# Mutational analysis of a minibinder against a Mobiluncus DUF3046 protein

The starting design is a 91-residue helical minibinder that meets its target, a DUF3046 domain-containing protein from Mobiluncus, through helix 1, helix 3 and the loop preceding helix 3. None of these binders has been made or assayed; all structures and binding effects are computed predictions.

Target sequence (possibly one domain of the protein): MPAFQGGPVQRGMTRSQFKQALAEVFPHGLGETLVSDQVLTEWGMTAHQALERGADPLEVWQALLRATDRDTEENLFWHRRDLHASRH

Starting design: DREERERLIQRYVRIITRILRYLLRLRFLARKSRSERDRRVIEILKSELEEARRELREFLREVREAGVDFSDYFSERFVERLIRRVEAAIR

Co-folded model of the target and the binder:
């Protein structure tokens, strides 16, 4: 298990965290464009379509990052940033 | 310049939106009927994709000439790969 142990009992990313990460990593409306129109190889459909069908938000997030060559460690584990971030 | 950077980012989003939307439509139509209407729509989409590809190449040139780092917004590798996807789709 990664070092993150706080928050909700889930190990993954919530839909709320997905939306927050999307807006931060892909600003200026780019995230919404990608969610709506970028086909993700892992599902053969867009992130929007995959999420409608119950796909895990973390898996969709990471697939979106891979599809756009933005899959850095910081981005892949965005939902765990509380362990490394200053929120003051 | 902050205003220049913002203008370039907004232009990027506009171009990428067109390309991804048209690629998605083209993918859908390529799996469907060979009706004359569908064939005409496919040719229109290819023409629009060709124009968007030219705009994307011009955008890349402008970014490189400006010397501004956009790595926190997009990957040039992704853009180059997208250009190749458009080239394949037009063929």
């Amino acid at each position: 298990m990664p070092a993150f142990q706080g928050g909700p009992v889930q190990r993954g990313m919530t839909r709320s965290q997905f939306k927050q990460a999307l807006a931060e990593v892909f600003p200026h409306g780019l995230g919404e464009t990608l969610v709506s129109d970028q086909v993700l190889t892992e599902w053969g459909m867009t992130a929007h379509q995959a999420l409608e069908r119950g796909a895990d938000p973390l898996e969709v997030w990471q697939a979106l990052l891979r599809a756009t060559d933005r899959d850095t460690e910081e981005n892949l584990f965005w939902h765990r940033r509380d362990l490394h971030a200053s929120r003051h | 310049d902050r205003e220049e950077r913002e203008r370039l980012i907004q232009r990027y989003v506009r171009i990428i939106t067109r390309i991804l939307r048209y690629l998605l439509r083209l993918r859908f139509l390529a799996r469907k009927s060979r009706s004359e209407r569908d064939r005409r729509v496919i040719e229109i989409l290819k023409s629009e994709l060709e124009e968007a590809r030219r705009e994307l190449r011009e955008f890349l040139r402008e970014v490189r000439e400006a010397g501004v780092d956009f790595s926190d917004y997009f990957s040039e590798r992704f853009v180059e790969r997208l250009i190749r996807r458009v080239e394949a789709a037009i063929r």

Binder helix 1 runs along the target's H28–D37 segment. Its E6 and I9 meet target H28, Y12 and V13 rest on L30, and T17 hydrogen-bonds to T33. Farther along, binder L20 lies against D37 and Q38, R21 forms a salt bridge with D37, L24 touches T46, and R27 reaches V39 and the backbone of G44.

In the binder's loop, the backbones of D72 and Y73 hydrogen-bond to target R70, and Y73 also leans on target P27. From helix 3, F78 and R81 engage the target's A67–D69 stretch.

Each step mutates the parent, meaning the best design so far, and is compared with it.

## Step 1: F78L

F78L is predicted to hurt binding severely. In the parent, this helix 3 phenylalanine rests against target T68 and makes a backbone hydrogen bond to D69, whereas the variant cannot be placed reliably on the target. Leucine has the same backbone groups, so the likely deficit is the broad aromatic surface. The parent is kept.

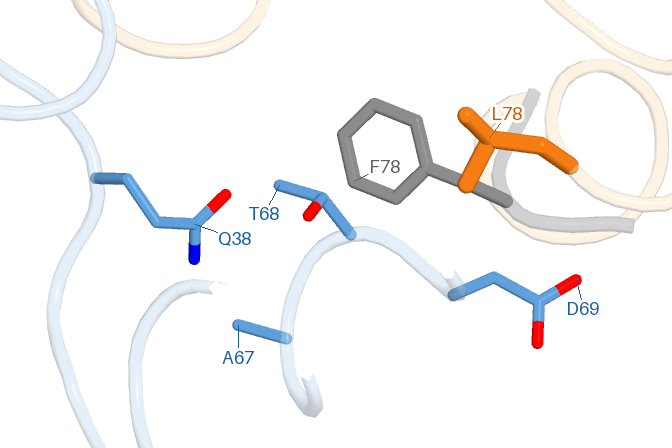
Binder F78L near target Q38, A67, T68 and D69, with the old side chain gray, the new one orange and target residues blue. These views use one predicted model apiece and draw its polar contacts as dashes; the text goes by what most predictions agree on, which may be fewer bonds.

## Step 2: R21H+F70L

Following R21H+F70L, the modelled complex shows improved binding. On helix 1, the salt bridge from R21 to target D37 gives way to a glancing histidine contact. Binder position 70, in the loop, has no persistent target contact as either phenylalanine or leucine.

These contacts do not explain the gain, and neither mutation can be credited alone, but the salt bridge appears dispensable in this combination. The double mutant becomes the parent.

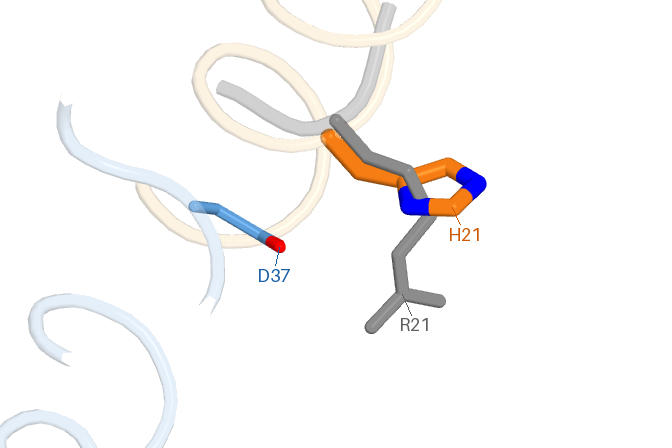
Binder R21H beside target D37.

## Step 3: L24R

The binder bearing L24R falls far below the parent in predicted binding. L24, on helix 1, lies against target D37 and T46, and with arginine there no dependable binding mode emerges. Although arginine could pair with an aspartate, the site may be better served by a compact, nonpolar side chain. The mutation is dropped.

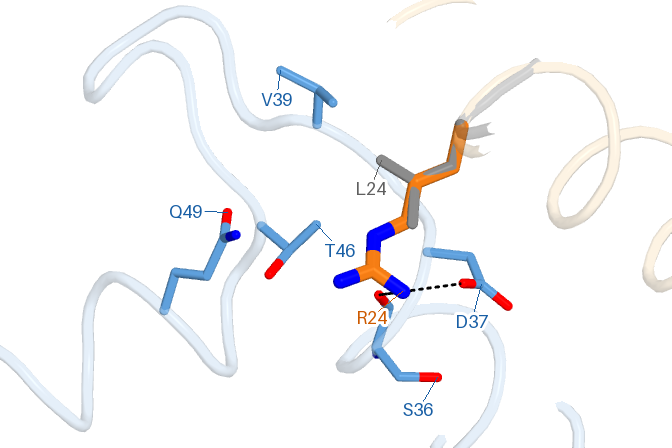
Binder L24R with target S36, D37, V39, T46 and Q49.

## Step 4: L20K

L20K is expected to weaken binding sharply. The parent's leucine, midway along helix 1, only grazes target T33, L34, D37 and Q38, yet the lysine variant has no well-defined position on the target. A plausible reason is that this partly enclosed site needs a hydrophobic residue, and that the nearby D37 cannot offset the cost of burying a charge. Leucine stays.

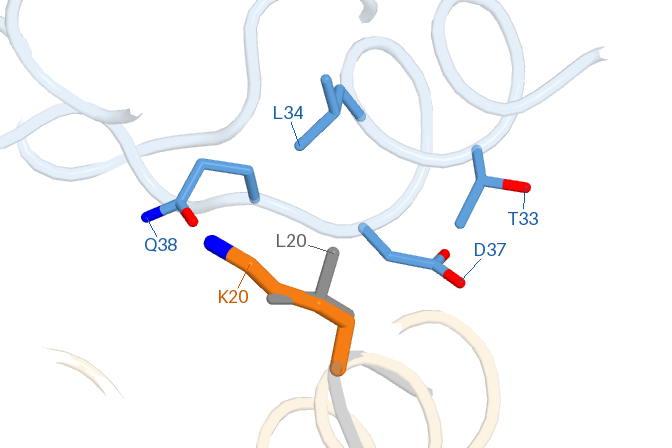
Binder L20K, overlaid on the parent's pose, with target T33, L34, D37 and Q38.

## Step 5: I9R+R77Q

With I9R+R77Q, the complex shows greatly impaired binding in the prediction. In the parent, I9 of helix 1 sits against target P27 and H28, while R77 of helix 3 forms a salt bridge with D69. The variant's pose is too uncertain to assign contacts. Either a charge placed against the two rings or the removal of an ion pair could be responsible, and neither mutation is retained.

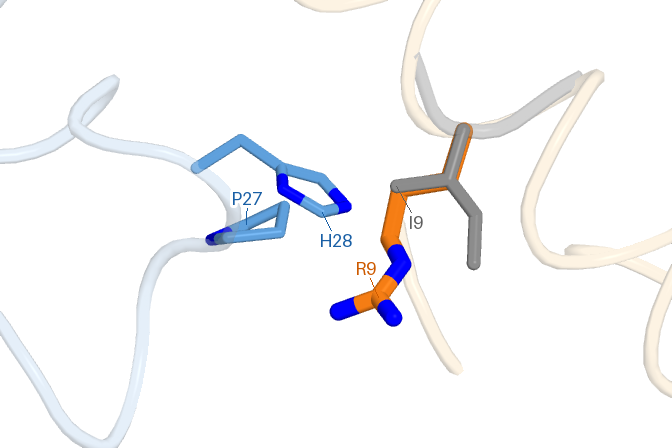
Binder I9R, overlaid on the parent's pose, with target P27 and H28.

## Step 6: I16F

The I16F binder is computed to underperform the parent by a wide margin. I16, on helix 1, makes a hydrophobic contact with target L30, and the phenylalanine variant yields no credible arrangement of the complex. Both residues are nonpolar, which suggests that the ring is too large or the wrong shape for the space. The parent is unchanged.

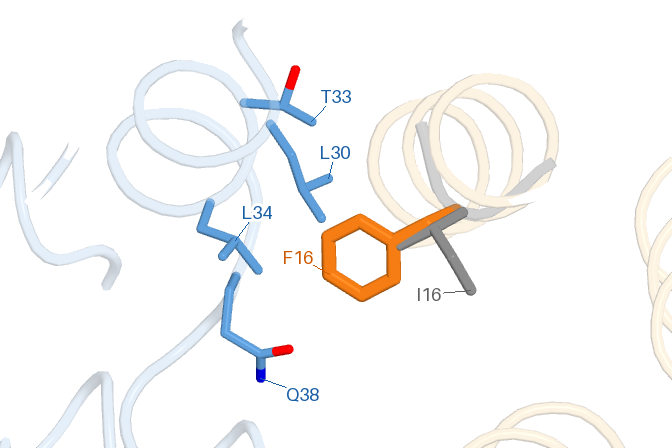
Binder I16F, overlaid on the parent's pose, with target L30, T33, L34 and Q38.

## Step 7: E6V

E6V appears, in the model, to hurt binding. Near the start of helix 1, E6 hydrogen-bonds to target H28, whereas valine can only rest against it. Binder L24 also loses contact with target D37. The histidine probably favors a hydrogen-bonding partner at this position, so glutamate is kept.

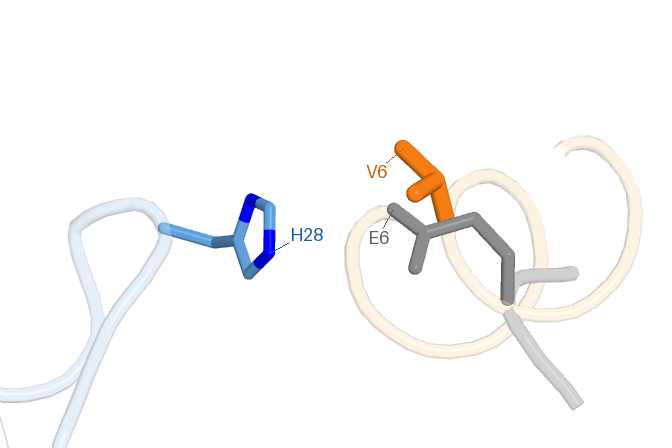
Binder E6V beside target H28.

## Step 8: L20H+R31L

After L20H+R31L, predicted binding is heavily impaired. Where L20 brushed target T33, L34, D37 and Q38, histidine presses against L34 and Q38 and hydrogen-bonds to the latter. Position 31, also on helix 1, has no lasting target contact before or after. Meanwhile, binder L24 loses T46, and R27 loses both V39 and its bond to the G44 backbone.

The new hydrogen bond thus accompanies a loosening farther along the helix. This fits the preference for a nonpolar residue 20 inferred in step 4, although R31L may contribute. Both mutations are discarded.

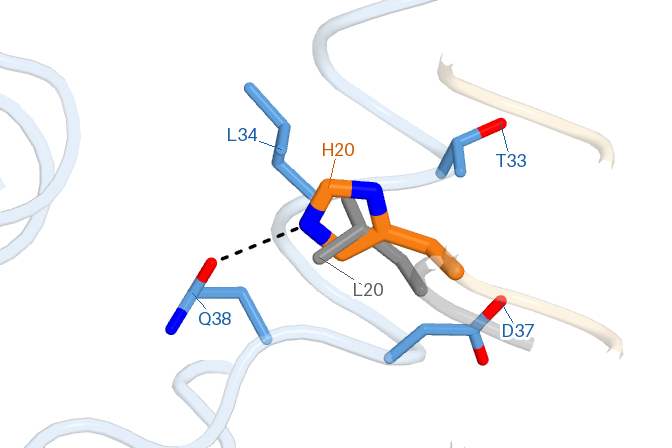
Binder L20H with target T33, L34, D37 and Q38.

## Step 9: T17K

The binder carrying T17K is predicted to outperform the parent. On helix 1, the parent's threonine touches only target T33. Lysine keeps that contact, extends over L30 and hydrogen-bonds to the backbone of H28, while binder Y12 loses its contact with L30.

Lysine probably suits the site because its hydrocarbon stem can cover nonpolar surface while its amino group reaches a backbone carbonyl in the target's loop. This variant becomes the parent.

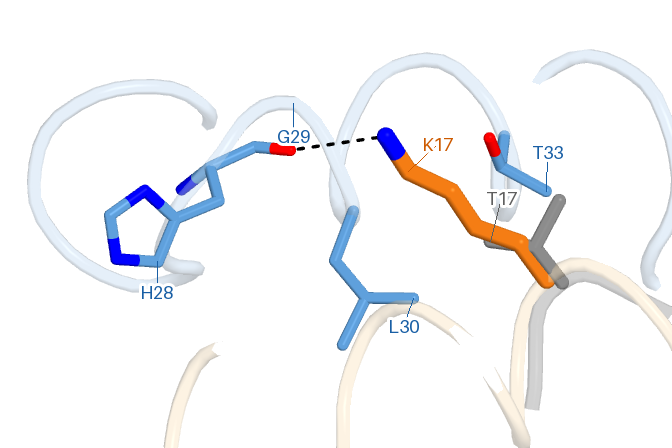
Binder T17K with target H28, G29, L30 and T33.

## Step 10: L24R

L24R, now in the K17 background, is again expected to hurt binding, though less drastically than in step 3. The parent's leucine rests on target D37, and arginine preserves that contact and adds a salt bridge. The contacts alone do not explain the decline, but the cost of desolvating and ordering a flexible, charged side chain may outweigh the ion pair. Leucine is retained.

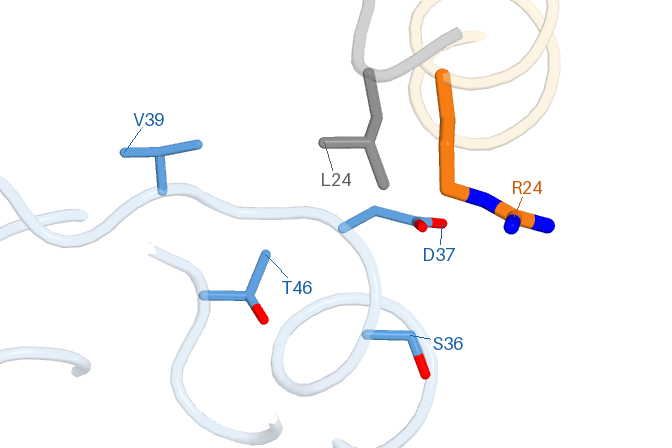
Binder L24R with target S36, D37, V39 and T46.

## Step 11: R2P

Following R2P, the complex shows essentially unchanged binding in the model. Neither residue has a stable target contact from this position at the start of helix 1. Proline is generally tolerated in a helix's first turn, which may account for the neutral result. The mutation is not carried forward.

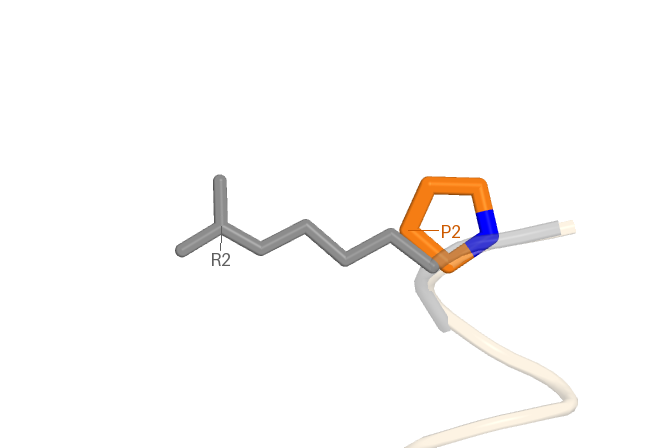
Binder R2P, with no target residue close enough to show.

## Step 12: H21Y

The H21Y binder trails the parent by far in computed binding. Histidine and tyrosine both merely skim target D37, and the differences appear earlier in helix 1. Binder I9 shifts from target P27 to H28, Q10 loses H28, and V13 loses P27. The larger ring may alter how the helix seats, although its own contact does not show how. Histidine stays.

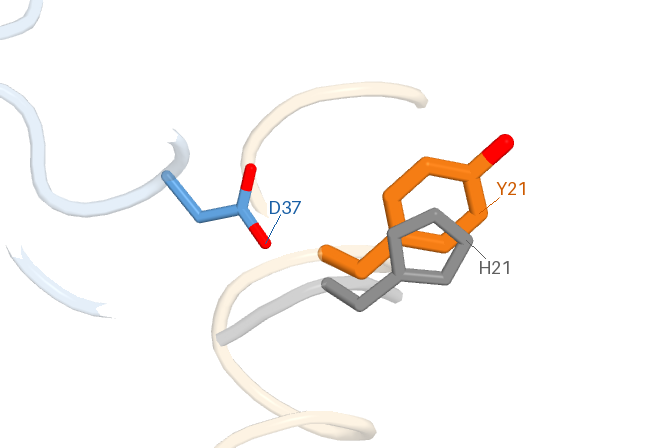
Binder H21Y beside target D37.

## Step 13: S71D

S71D is predicted to be very damaging to binding. The loop serine has no consistent target contact, and aspartate gains only a slight touch on target R70. Binder I9 and V13 both lose target P27. The added charge may disturb the loop, whose Y73 also meets that proline in the starting design. The mutation is rejected.

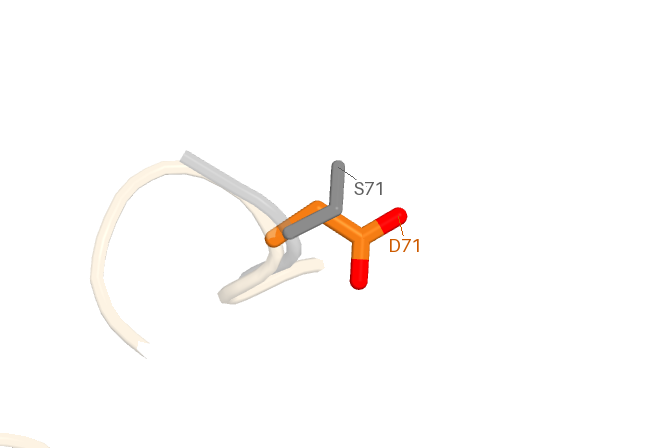
Binder S71D, with no target residue close enough to show.

## Step 14: R39E

With R39E, modelled binding is about the same as the parent's. This helix 2 position makes no regular contact with the target as arginine or glutamate. Tolerance of a charge reversal suggests a solvent-exposed site, and the parent is kept.

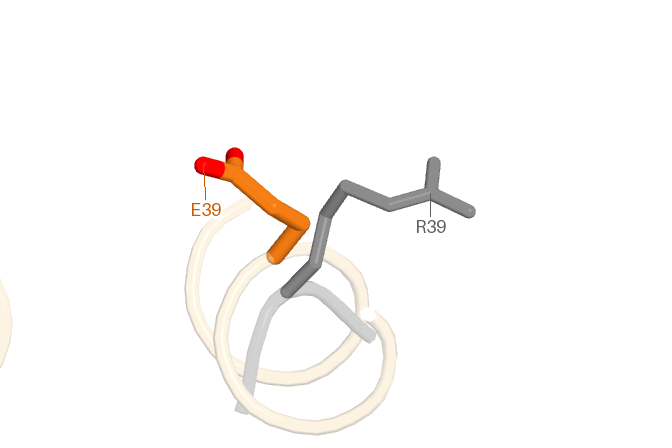
Binder R39E, with no target residue close enough to show.

## Step 15: Q10E+L24R

The binder bearing Q10E+L24R is expected to perform far worse than the parent. On helix 1, glutamate lies against target H28 as glutamine did. R24 keeps leucine's contact with D37 and adds both a salt bridge to it and a hydrogen bond to the S36 backbone, but binder R27 loses its bond to target G44.

Extra polar contacts again fail to make arginine useful at position 24. The drop exceeds that in step 10, so Q10E may add to the penalty, though it is not tested alone. Neither mutation is kept.

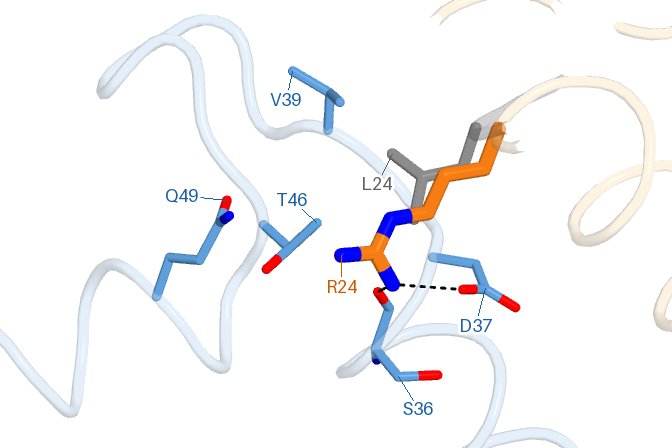
Binder L24R with target S36, D37, V39, T46 and Q49.

## Step 16: F59V

F59V is computed to impair binding greatly. This helix 2 position has no sustained target contact with either side chain, yet the interface rearranges. Binder E6 loses its hydrogen bond to target H28, Q10 leaves H28, and I9 leaves P27. In the binder's loop, Y73 gains H28 and F74 gains L30 and L34.

F59 probably supports the binder's core, where a smaller residue could let helix 1 and the loop shift. The parent is retained.

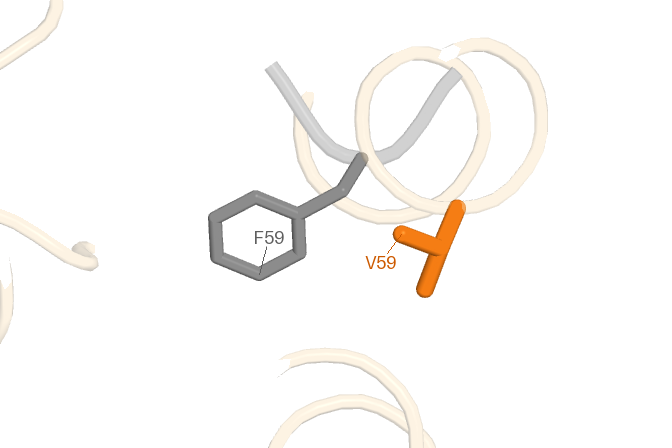
Binder F59V, with no target residue close enough to show.

## Final design and interface preferences

The best design is the step 9 variant, T17K+R21H+F70L. Its modelled interface is confidently placed, and its predicted binding is far better than that of the start.

Final design: DREERERLIQRYVRIIKRILHYLLRLRFLARKSRSERDRRVIEILKSELEEARRELREFLREVREAGVDLSDYFSERFVERLIRRVEAAIR

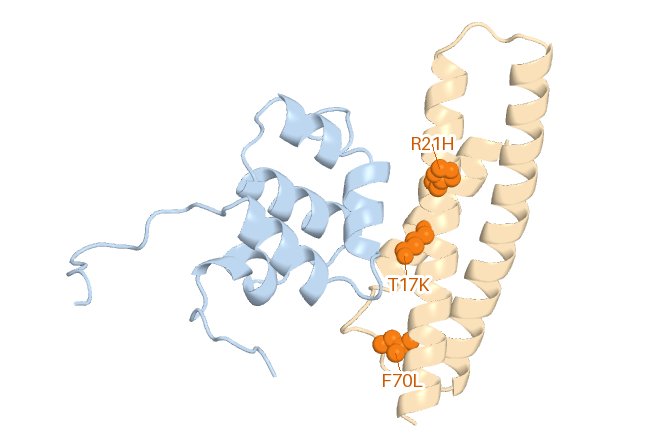
The whole final complex, with the target pale blue, the binder pale orange and side chains that differ from the start as orange spheres.

The predictions favor a helix that covers target P27, H28, L30, T33, L34 and D37 with aliphatic side chains, here binder I9, V13, I16, L20 and L24. Polar groups flank this strip. Binder E6 hydrogen-bonds to H28, K17 crosses L30 to reach the H28 backbone, and R27 bonds to the G44 backbone.

At the second patch, the modelled interface favors aromatic F78 against target A67–D69, with binder S75 and the basic R77 and R81 addressing D69. Binder R85 reaches Q38, and the backbones of D72 and Y73 hold target R70.

The predictions disfavor extra bulk at binder position 16, charged or polar residues at 20, arginine at 24, valine at 6, tyrosine at 21, aspartate at 71, and smaller replacements for F59 or F78. Overall, they favor a well-fitted nonpolar surface and an intact scaffold over additional ion pairs with target D37.